# Fitting a minibinder to the helical face of a prepilin peptidase

The surface covered by this binder is mostly helical and hydrophobic, with leucines, isoleucines, valines and aromatic rings interspersed with some polar residues, and arginines in the adjoining loops. It belongs to a prepilin type IV endopeptidase peptidase domain-containing protein from Actinomycetota.

Target sequence: MWLDLFIAVTCLWISYYDVKFHLIRNIDLLVLLTATSLQSIGNLKYALFSLGVYISVNIVARGNIGAGDIKLSFVIGFLMNSFSQVTNAILIAWIIGGLYSLVRRDQAIPFAPFMILGTYFVKIL

Starting minibinder, 81 residues: DDPKDDDKKDKEERKRILLAYVGILTFLLKFAKKNGISKVLTIIVKSAADILEEYIKDNGIDDAEVQAALVQLIVAANKPD

Co-folded model of the target and the binder:
């Protein structure tokens, strides 16, 4: 209800801030974490799984994934309702964001919008 | 600081980035298939592979190593769950 709207607005704000400043602020992450964990504390296992996947990918990416992106992956994991939603959301983010990054090599690419897009896309599926 | 060396270095960097990206996609795809992948997402992966094929042709990095990596991605996408 109101909490769902608050979470969506906070996600949009985080996306906007990341696009503008290439930064995901810890305070914004704490606000989102508080809201998502209060809504869905039983989804901690999906949050941990999302975090684990992003840490694994970051090893392959040689640490080029921002710490804010990794933290965000944990927080949005609370929005998932299954392990398959987690893996599908991450795959979507990397397909779209990664393709965009390949084409636009000459710019730093804010990844938070793609992560959030992937999250809400799998919730519609 | 030979211009040919700079161009060769740029192509090698693009190739290295592409190989890493294809590897990450293949890893994520295999992981997603173990956990239940959406049919829509499988189609999107196949479309992405087509886009990547065009990318390698346009950037002049179409060699055996890159093609092998793309084949592995396509095989993973077509493999039954």
């Amino acid at each position: 209800m109101w909490l769902d709207l608050f979470i969506a607005v906070t996600c949009l704000w985080i996306s906007y801030y990341d696009v503008k400043f290439h930064l995901i602020r810890n305070i914004d992450l704490l606000v989102l974490l508080t809201a998502t964990s209060l809504q869905s504390i039983g989804n901690l296992k999906y949050a941990l799984f999302s975090l684990g996947v992003y840490i694994s990918v970051n090893i392959v990416a040689r640490g080029n994934i921002g710490a804010g992106d990794i933290k965000l992956s944990f927080v949005i994991g609370f929005l998932m309702n299954s392990f398959s939603q987690v893996t599908n959301a991450i795959l979507i983010a990397w397909i779209i964001g990664g393709l965009y990054s390949l084409v636009r090599r000459d710019q730093a690419i804010p990844f938070a919008p793609f992560m959030i897009l992937g999250t809400y896309f799998v919730k519609i599926l | 600081d030979d211009p040919k060396d700079d161009d060769k270095k740029d192509k090698e960097e693009r190739k290295r980035i592409l190989l890493a990206y294809v590897g990450i996609l293949t890893f994520l795809l295999k992981f997603a298939k173990k956990n239940g992948i959406s049919k829509v997402l499988t189609i999107i992966v196949k479309s992405a592979a087509d886009i990547l094929e065009e990318y390698i042709k346009d950037n002049g990095i179409d060699d055996a190593e890159v093609q092998a990596a793309l084949v592995q991605l396509i095989v993973a996408a077509n493999k039954p769950d």

All structures and binding effects here are computed estimates that only experiments could confirm. Each mutant was made from the best design so far, called the parent, and every replacement was in the binder.

## 1. A32K

A32, in helix 1, lightly brushed the target's T87, N88 and L91. Relative to the parent, A32K was predicted to weaken the association greatly. No reliable bound structure emerged, possibly because a long, charged lysine could not fit where a methyl group had sat.

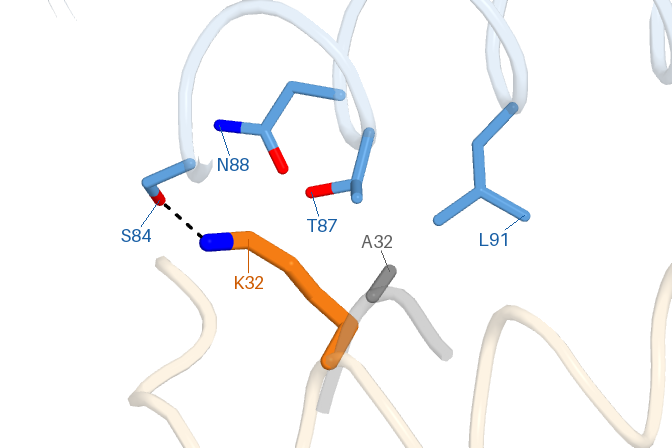
A32K, with the old side chain in gray, the new one in orange, and target residues S84, T87, N88 and L91 in blue. These views use one predicted model apiece and draw its polar contacts as dashes; the description keeps to bonds found in a majority of the models.

## 2. L41A

L41, in helix 2, rested against the target's N88, L91 and I92. The L41A mutant was predicted to bind more weakly than the parent. Alanine reached only I92, and new contacts elsewhere apparently did not make up for the lost leucine.

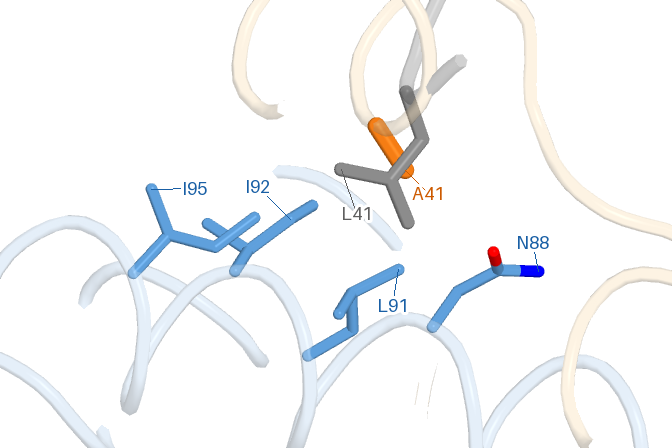
L41A beside target residues N88, L91, I92 and I95.

## 3. Y21H

Y21, in helix 1, hydrogen-bonded to the target's backbone at W94, I95 and L99 and lay against G98, L99 and L102. With Y21H, the modelled grip loosened sharply. The binder could not be placed with confidence, suggesting that the smaller, more polar ring could not match tyrosine's reach and packing.

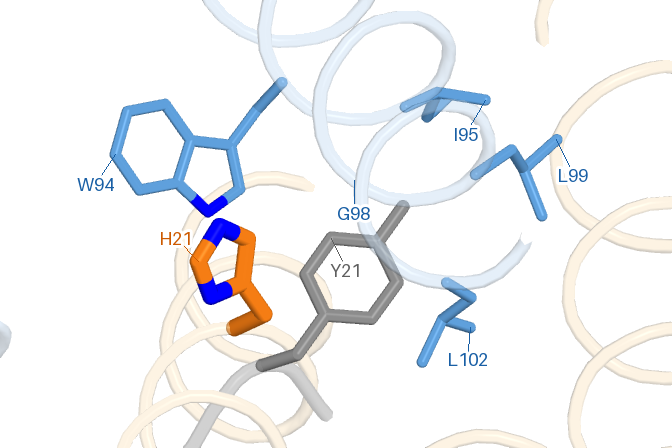
Y21H with target residues W94, I95, G98, L99 and L102.

## 4. I24A and I37Q

I24, in helix 1, nestled against the target's V57, V60 and W94, while I37, in the following loop, grazed its N88 and L91. Predicted binding after I24A and I37Q was much reduced, and no convincing complex formed. Both replacements removed hydrophobic surface, so either or both could be responsible.

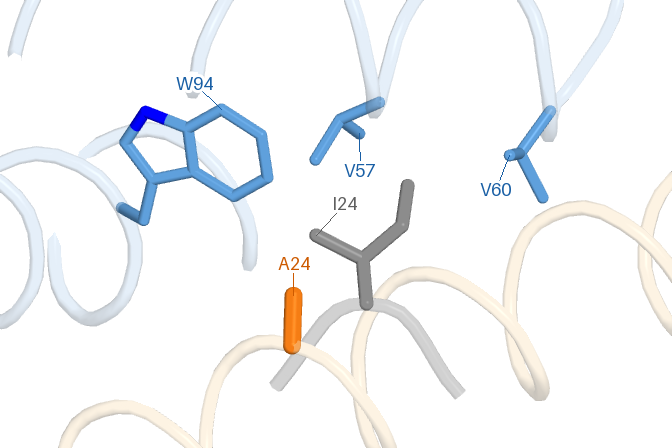
I24A facing target residues V57, V60 and W94.

## 5. A20D

A20, in helix 1, had no lasting contact with the target. Compared with the parent, A20D strengthened the predicted association. The aspartate formed a salt bridge with the target's R62, and this pairing of opposite charges probably explains the gain. A20D was carried forward.

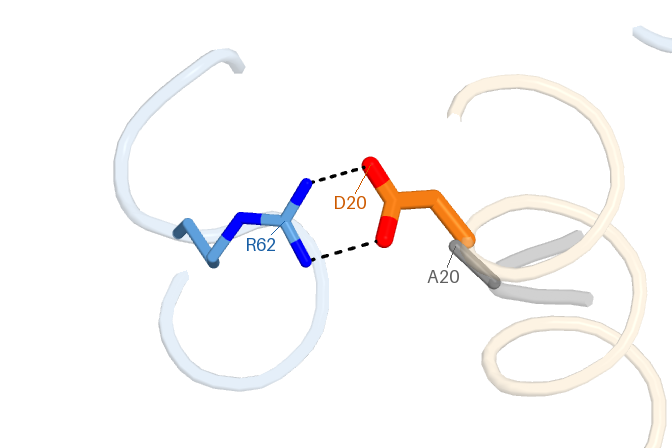
A20D beside the target's R62.

## 6. G36S

G36, in the loop between helices 1 and 2, hydrogen-bonded through its backbone to the target's N88. The G36S mutant was computed to bind less tightly than its parent. Serine lost that bond and only skimmed the target's S84 and N88. Glycine adopts backbone angles that other residues find costly, and this loop may need them.

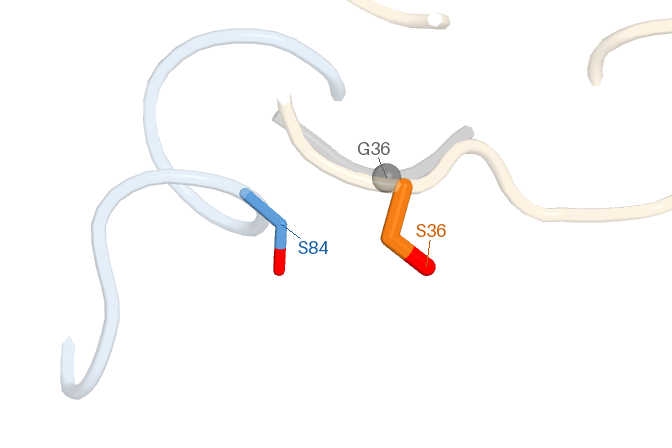
G36S near the target's S84.

## 7. Y55V

Y55, in helix 2, leaned on the target's L102. With Y55V, the predicted grip loosened. Valine made no persistent contact, presumably being too short, although the binder's L18 now met L102.

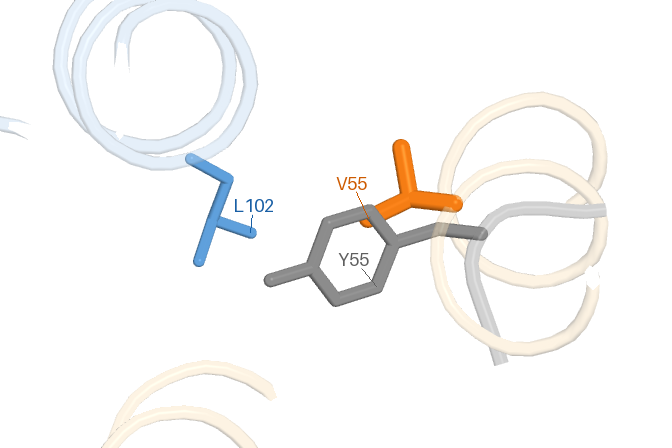
Y55V with the target's L102.

## 8. G23N and A32G

In helix 1, G23 made glancing contact with the target's V60, as A32 did with its T87, N88 and L91. Modelled binding after G23N and A32G fell steeply. N23 still brushed V60, G32 brushed only T87, and the binder's F31 and N35 lost their packing against T87. The losses clustered near position 32, but this mutant alone could not separate the replacements.

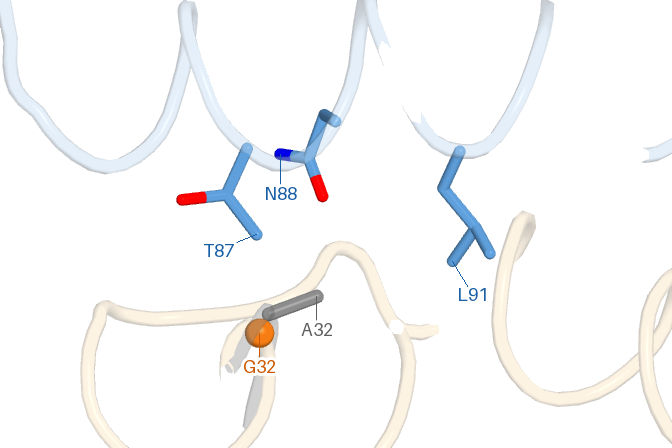
A32G with target residues T87, N88 and L91.

## 9. Y21N

The binder's Y21 combined hydrogen bonds to the target's backbone with ring packing over G98, L99 and L102. Relative to the parent, Y21N greatly weakened the computed association. Asparagine kept only the G98 contact and added a hydrogen bond to the target's S101. As with histidine, a smaller polar side chain seemed a poor substitute for tyrosine.

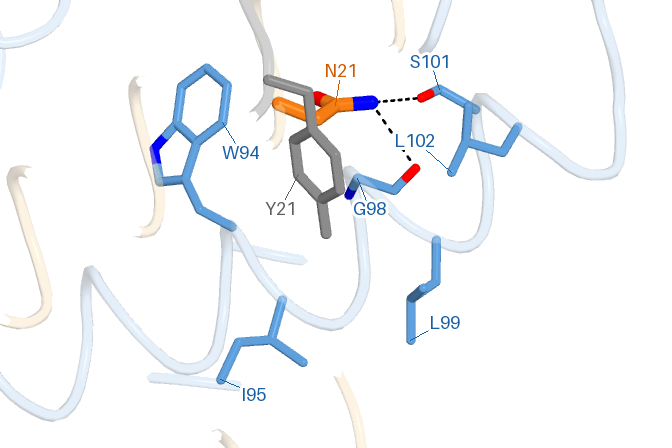
Y21N among target residues W94, I95, G98, L99, S101 and L102.

## 10. V71D

V71, in helix 3, made no consistent contact with the target. The V71D mutant and the parent were predicted to bind about equally. Aspartate found no partner either, probably because this position lies away from the interface, and the parent was kept.

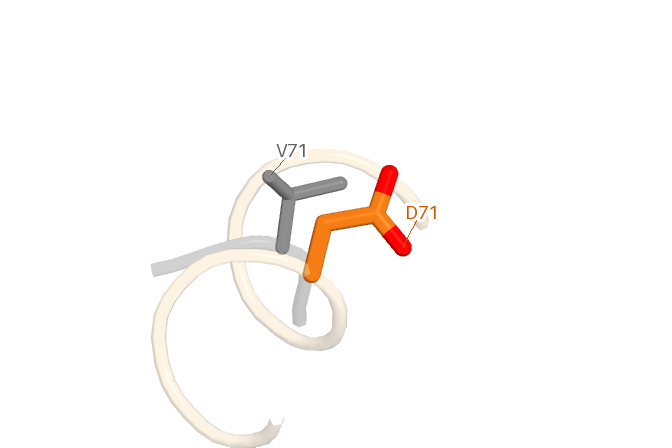
V71D, with no target residue close enough to be drawn.

## 11. A32G

A32, lying lightly against the target's T87, N88 and L91, was now replaced on its own. The modelled grip of the A32G mutant loosened greatly. Glycine still grazed T87 and N88, but the binder's N35 lost its packing with the target's F83 and T87, and G36 lost its bond to N88.

A32G was therefore enough for a large loss without G23N. Since lysine also fared badly, alanine may be small enough to fit while steadying the helix better than flexible glycine.

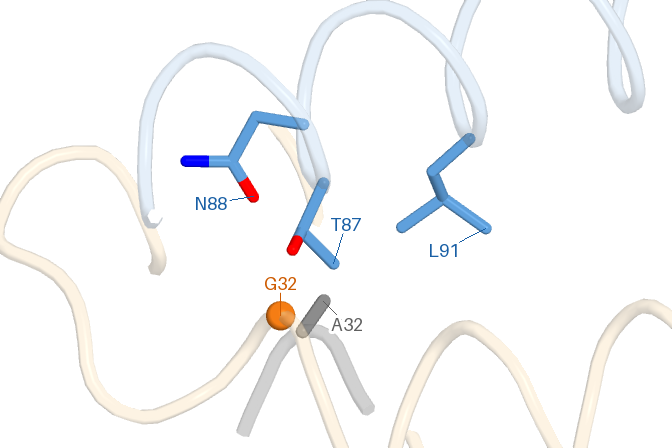
A32G beside target residues T87, N88 and L91.

## 12. G36N

In the parent, the backbone of loop residue G36 bonded to the target's N88. Predicted binding after G36N was reduced. Like serine, asparagine gave up that bond and made only faint contact with the target's S84 and N88, supporting the idea that the loop's shape depends on glycine.

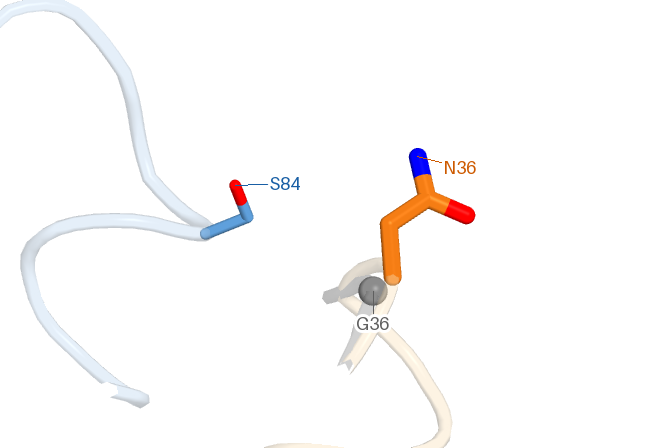
G36N near the target's S84.

## 13. F31L

F31, in helix 1, sat against the target's F49, V53 and T87. Relative to the parent, F31L strengthened the modelled association. Leucine kept the same partners. Elsewhere, the binder's G36 gained a backbone hydrogen bond to the target's S84, while Y21 stopped packing against the target's L99. A less bulky hydrophobic side chain may have let the nearby loop settle more favorably. F31L joined A20D in the parent.

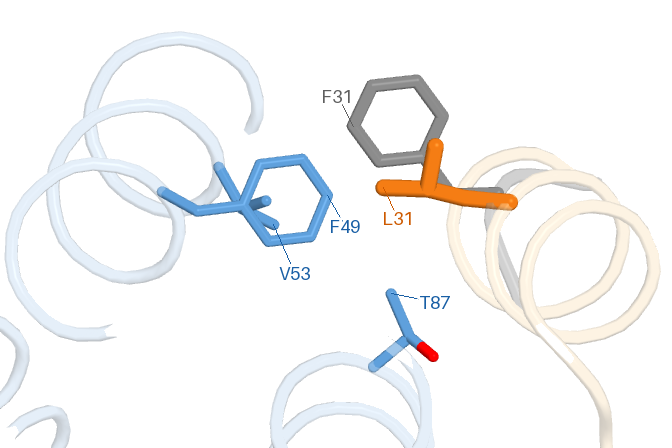
F31L against target residues F49, V53 and T87.

## 14. R14L and A48T

R14, in helix 1, held its positive charge near the target's R105, and A48, in helix 2, just reached the target's I95 and L99. The double mutant was predicted to bind tighter than the parent. L14 packed against R105, and T48 made fuller contact with I95 and L99. The binder's L18 also met the target's L102, and Y55 hydrogen-bonded to that residue's backbone.

Relief of charge repulsion and better filling of a gap are both plausible causes, but neither replacement was tested alone. Both were carried forward.

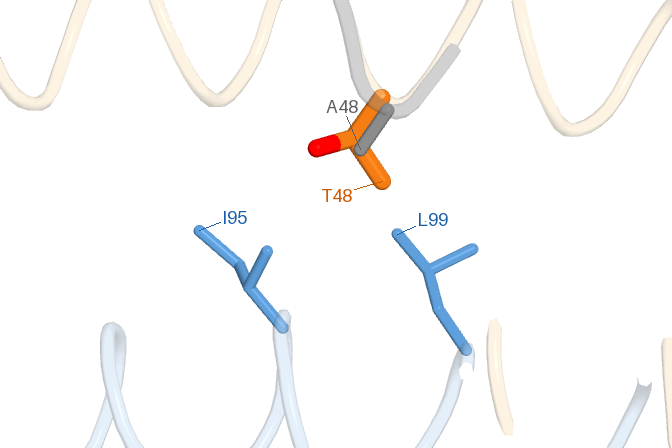
A48T beside target residues I95 and L99.

## 15. I17M

I17, in helix 1, skimmed the target's L102 and R105. With I17M, the predicted grip stayed about the same. Methionine packed against both, and the binder's Y21 regained packing with the target's L99 while its I51 lost it. These shifts may have balanced out, and the replacement was not kept.

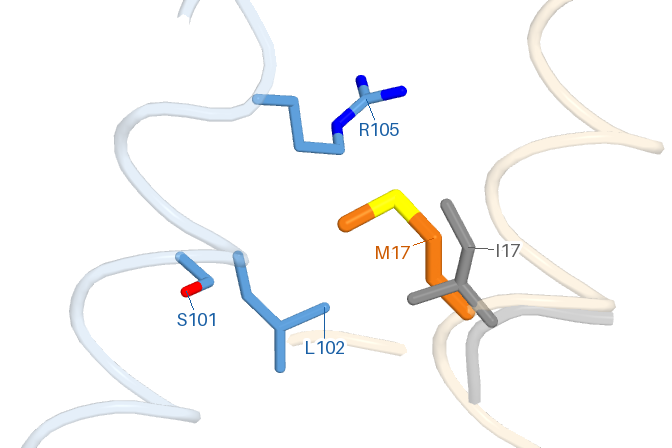
I17M with target residues S101, L102 and R105.

## 16. D2P

D2, in the binder's N-terminal loop, had no stable target contact. Computed binding after D2P was essentially unchanged. Proline did not engage the target either, which probably explains the result, although the binder's V40 picked up a contact with the target's L125. The parent was retained.

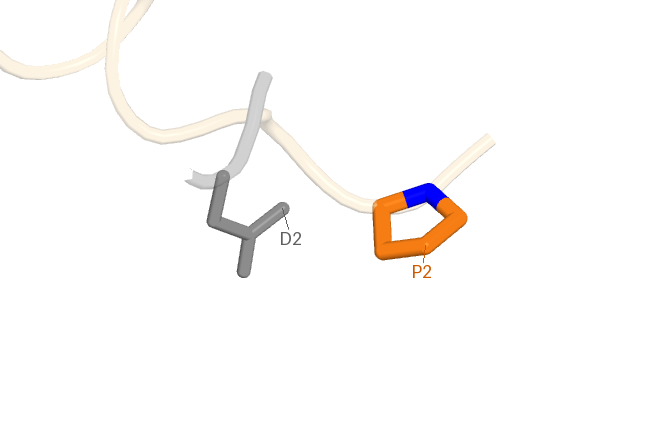
D2P, with the old binder laid onto the new pose and no target residue close enough to be drawn.

## 17. R16E

R16, in helix 1, lay near the target's similarly charged R62. Relative to the parent, R16E did not appreciably alter the predicted association and was not kept. Glutamate formed a salt bridge with R62, so the contacts do not explain the lack of a gain. Perhaps the binder's D20 already supplied most of the benefit of pairing with that arginine.

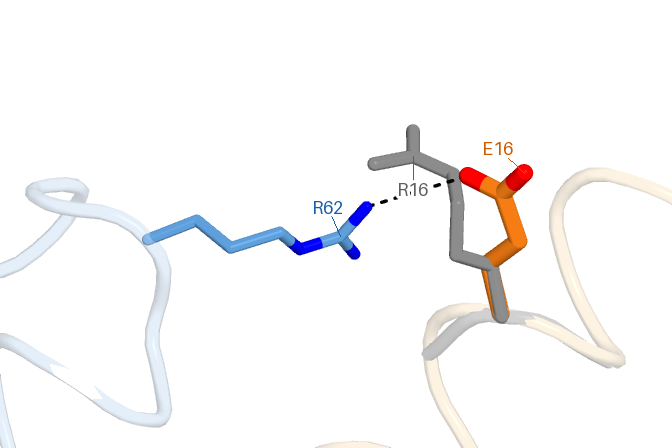
R16E beside the target's R62.

## 18. S38A

S38, in the loop before helix 2, made a backbone hydrogen bond to the target's N88. The S38A mutant was expected to bind about as well as the parent, which stayed in place. Alanine preserved the bond, suggesting that the serine hydroxyl contributed little.

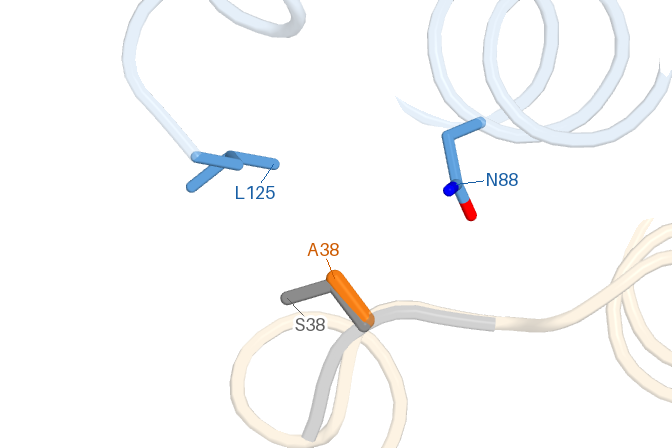
S38A with target residues N88 and L125.

## 19. L25A

L25, in helix 1, pressed against the target's W94 and I95. With L25A, the modelled grip loosened. Alanine only grazed those residues and L91. The binder's Y21 now packed against W94 and I95 but lost its bonds to the target's backbone at W94 and L99. Leucine probably both fills this space and helps position the tyrosine, and it stayed in the design.

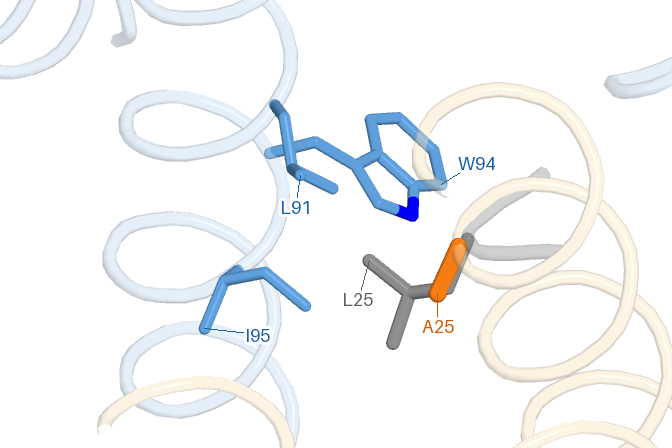
L25A facing target residues L91, W94 and I95.

## The final design

The best design was mutant 14, carrying R14L, A20D, F31L and A48T. It was predicted to bind far better than the starting design, with a confidently modelled interface.

Final sequence: DDPKDDDKKDKEELKRILLDYVGILTFLLKLAKKNGISKVLTIIVKSTADILEEYIKDNGIDDAEVQAALVQLIVAANKPD

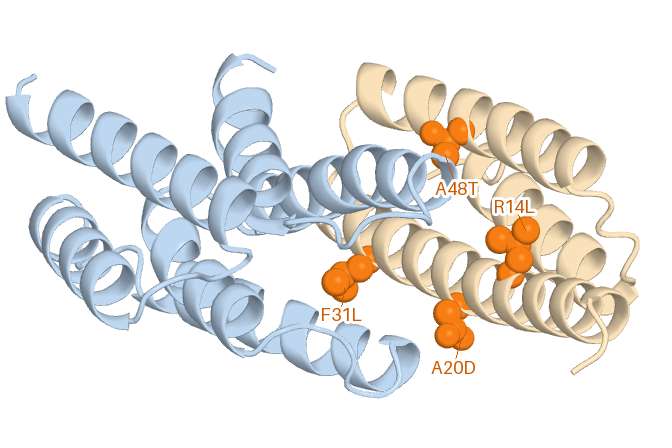
The final complex, with the target in pale blue, the binder in pale orange, and side chains that differ from the start as orange spheres.

## What this target wants from a binder

The predictions favor substantial hydrophobic side chains along the target helix that carries L91, W94, I95, L99 and L102. On the binder, that means leucines at 25 and 41 and tyrosines at 21 and 55, whose rings pack while their hydroxyls can reach the target's backbone. Smaller residues lowered predicted binding at each of these positions, most severely at 21. The binder's I24 and L28 extend the hydrophobic contact toward the target's V57, though neither was tested alone.

Around the target's S84, T87 and N88, the predictions favor close fit over bulk: leucine rather than phenylalanine at binder position 31, alanine at 32, and glycine at 36, where the loop makes its hydrogen bonds through the backbone. They argue against lysine or glycine at 32 and against serine or asparagine at 36.

Near the target's arginines, they favor aspartate at binder position 20 to pair with R62, with no evident gain from another acid at 16. They also favor leucine at 14 beside the target's R105, in combination with threonine at 48 against its I95 and L99.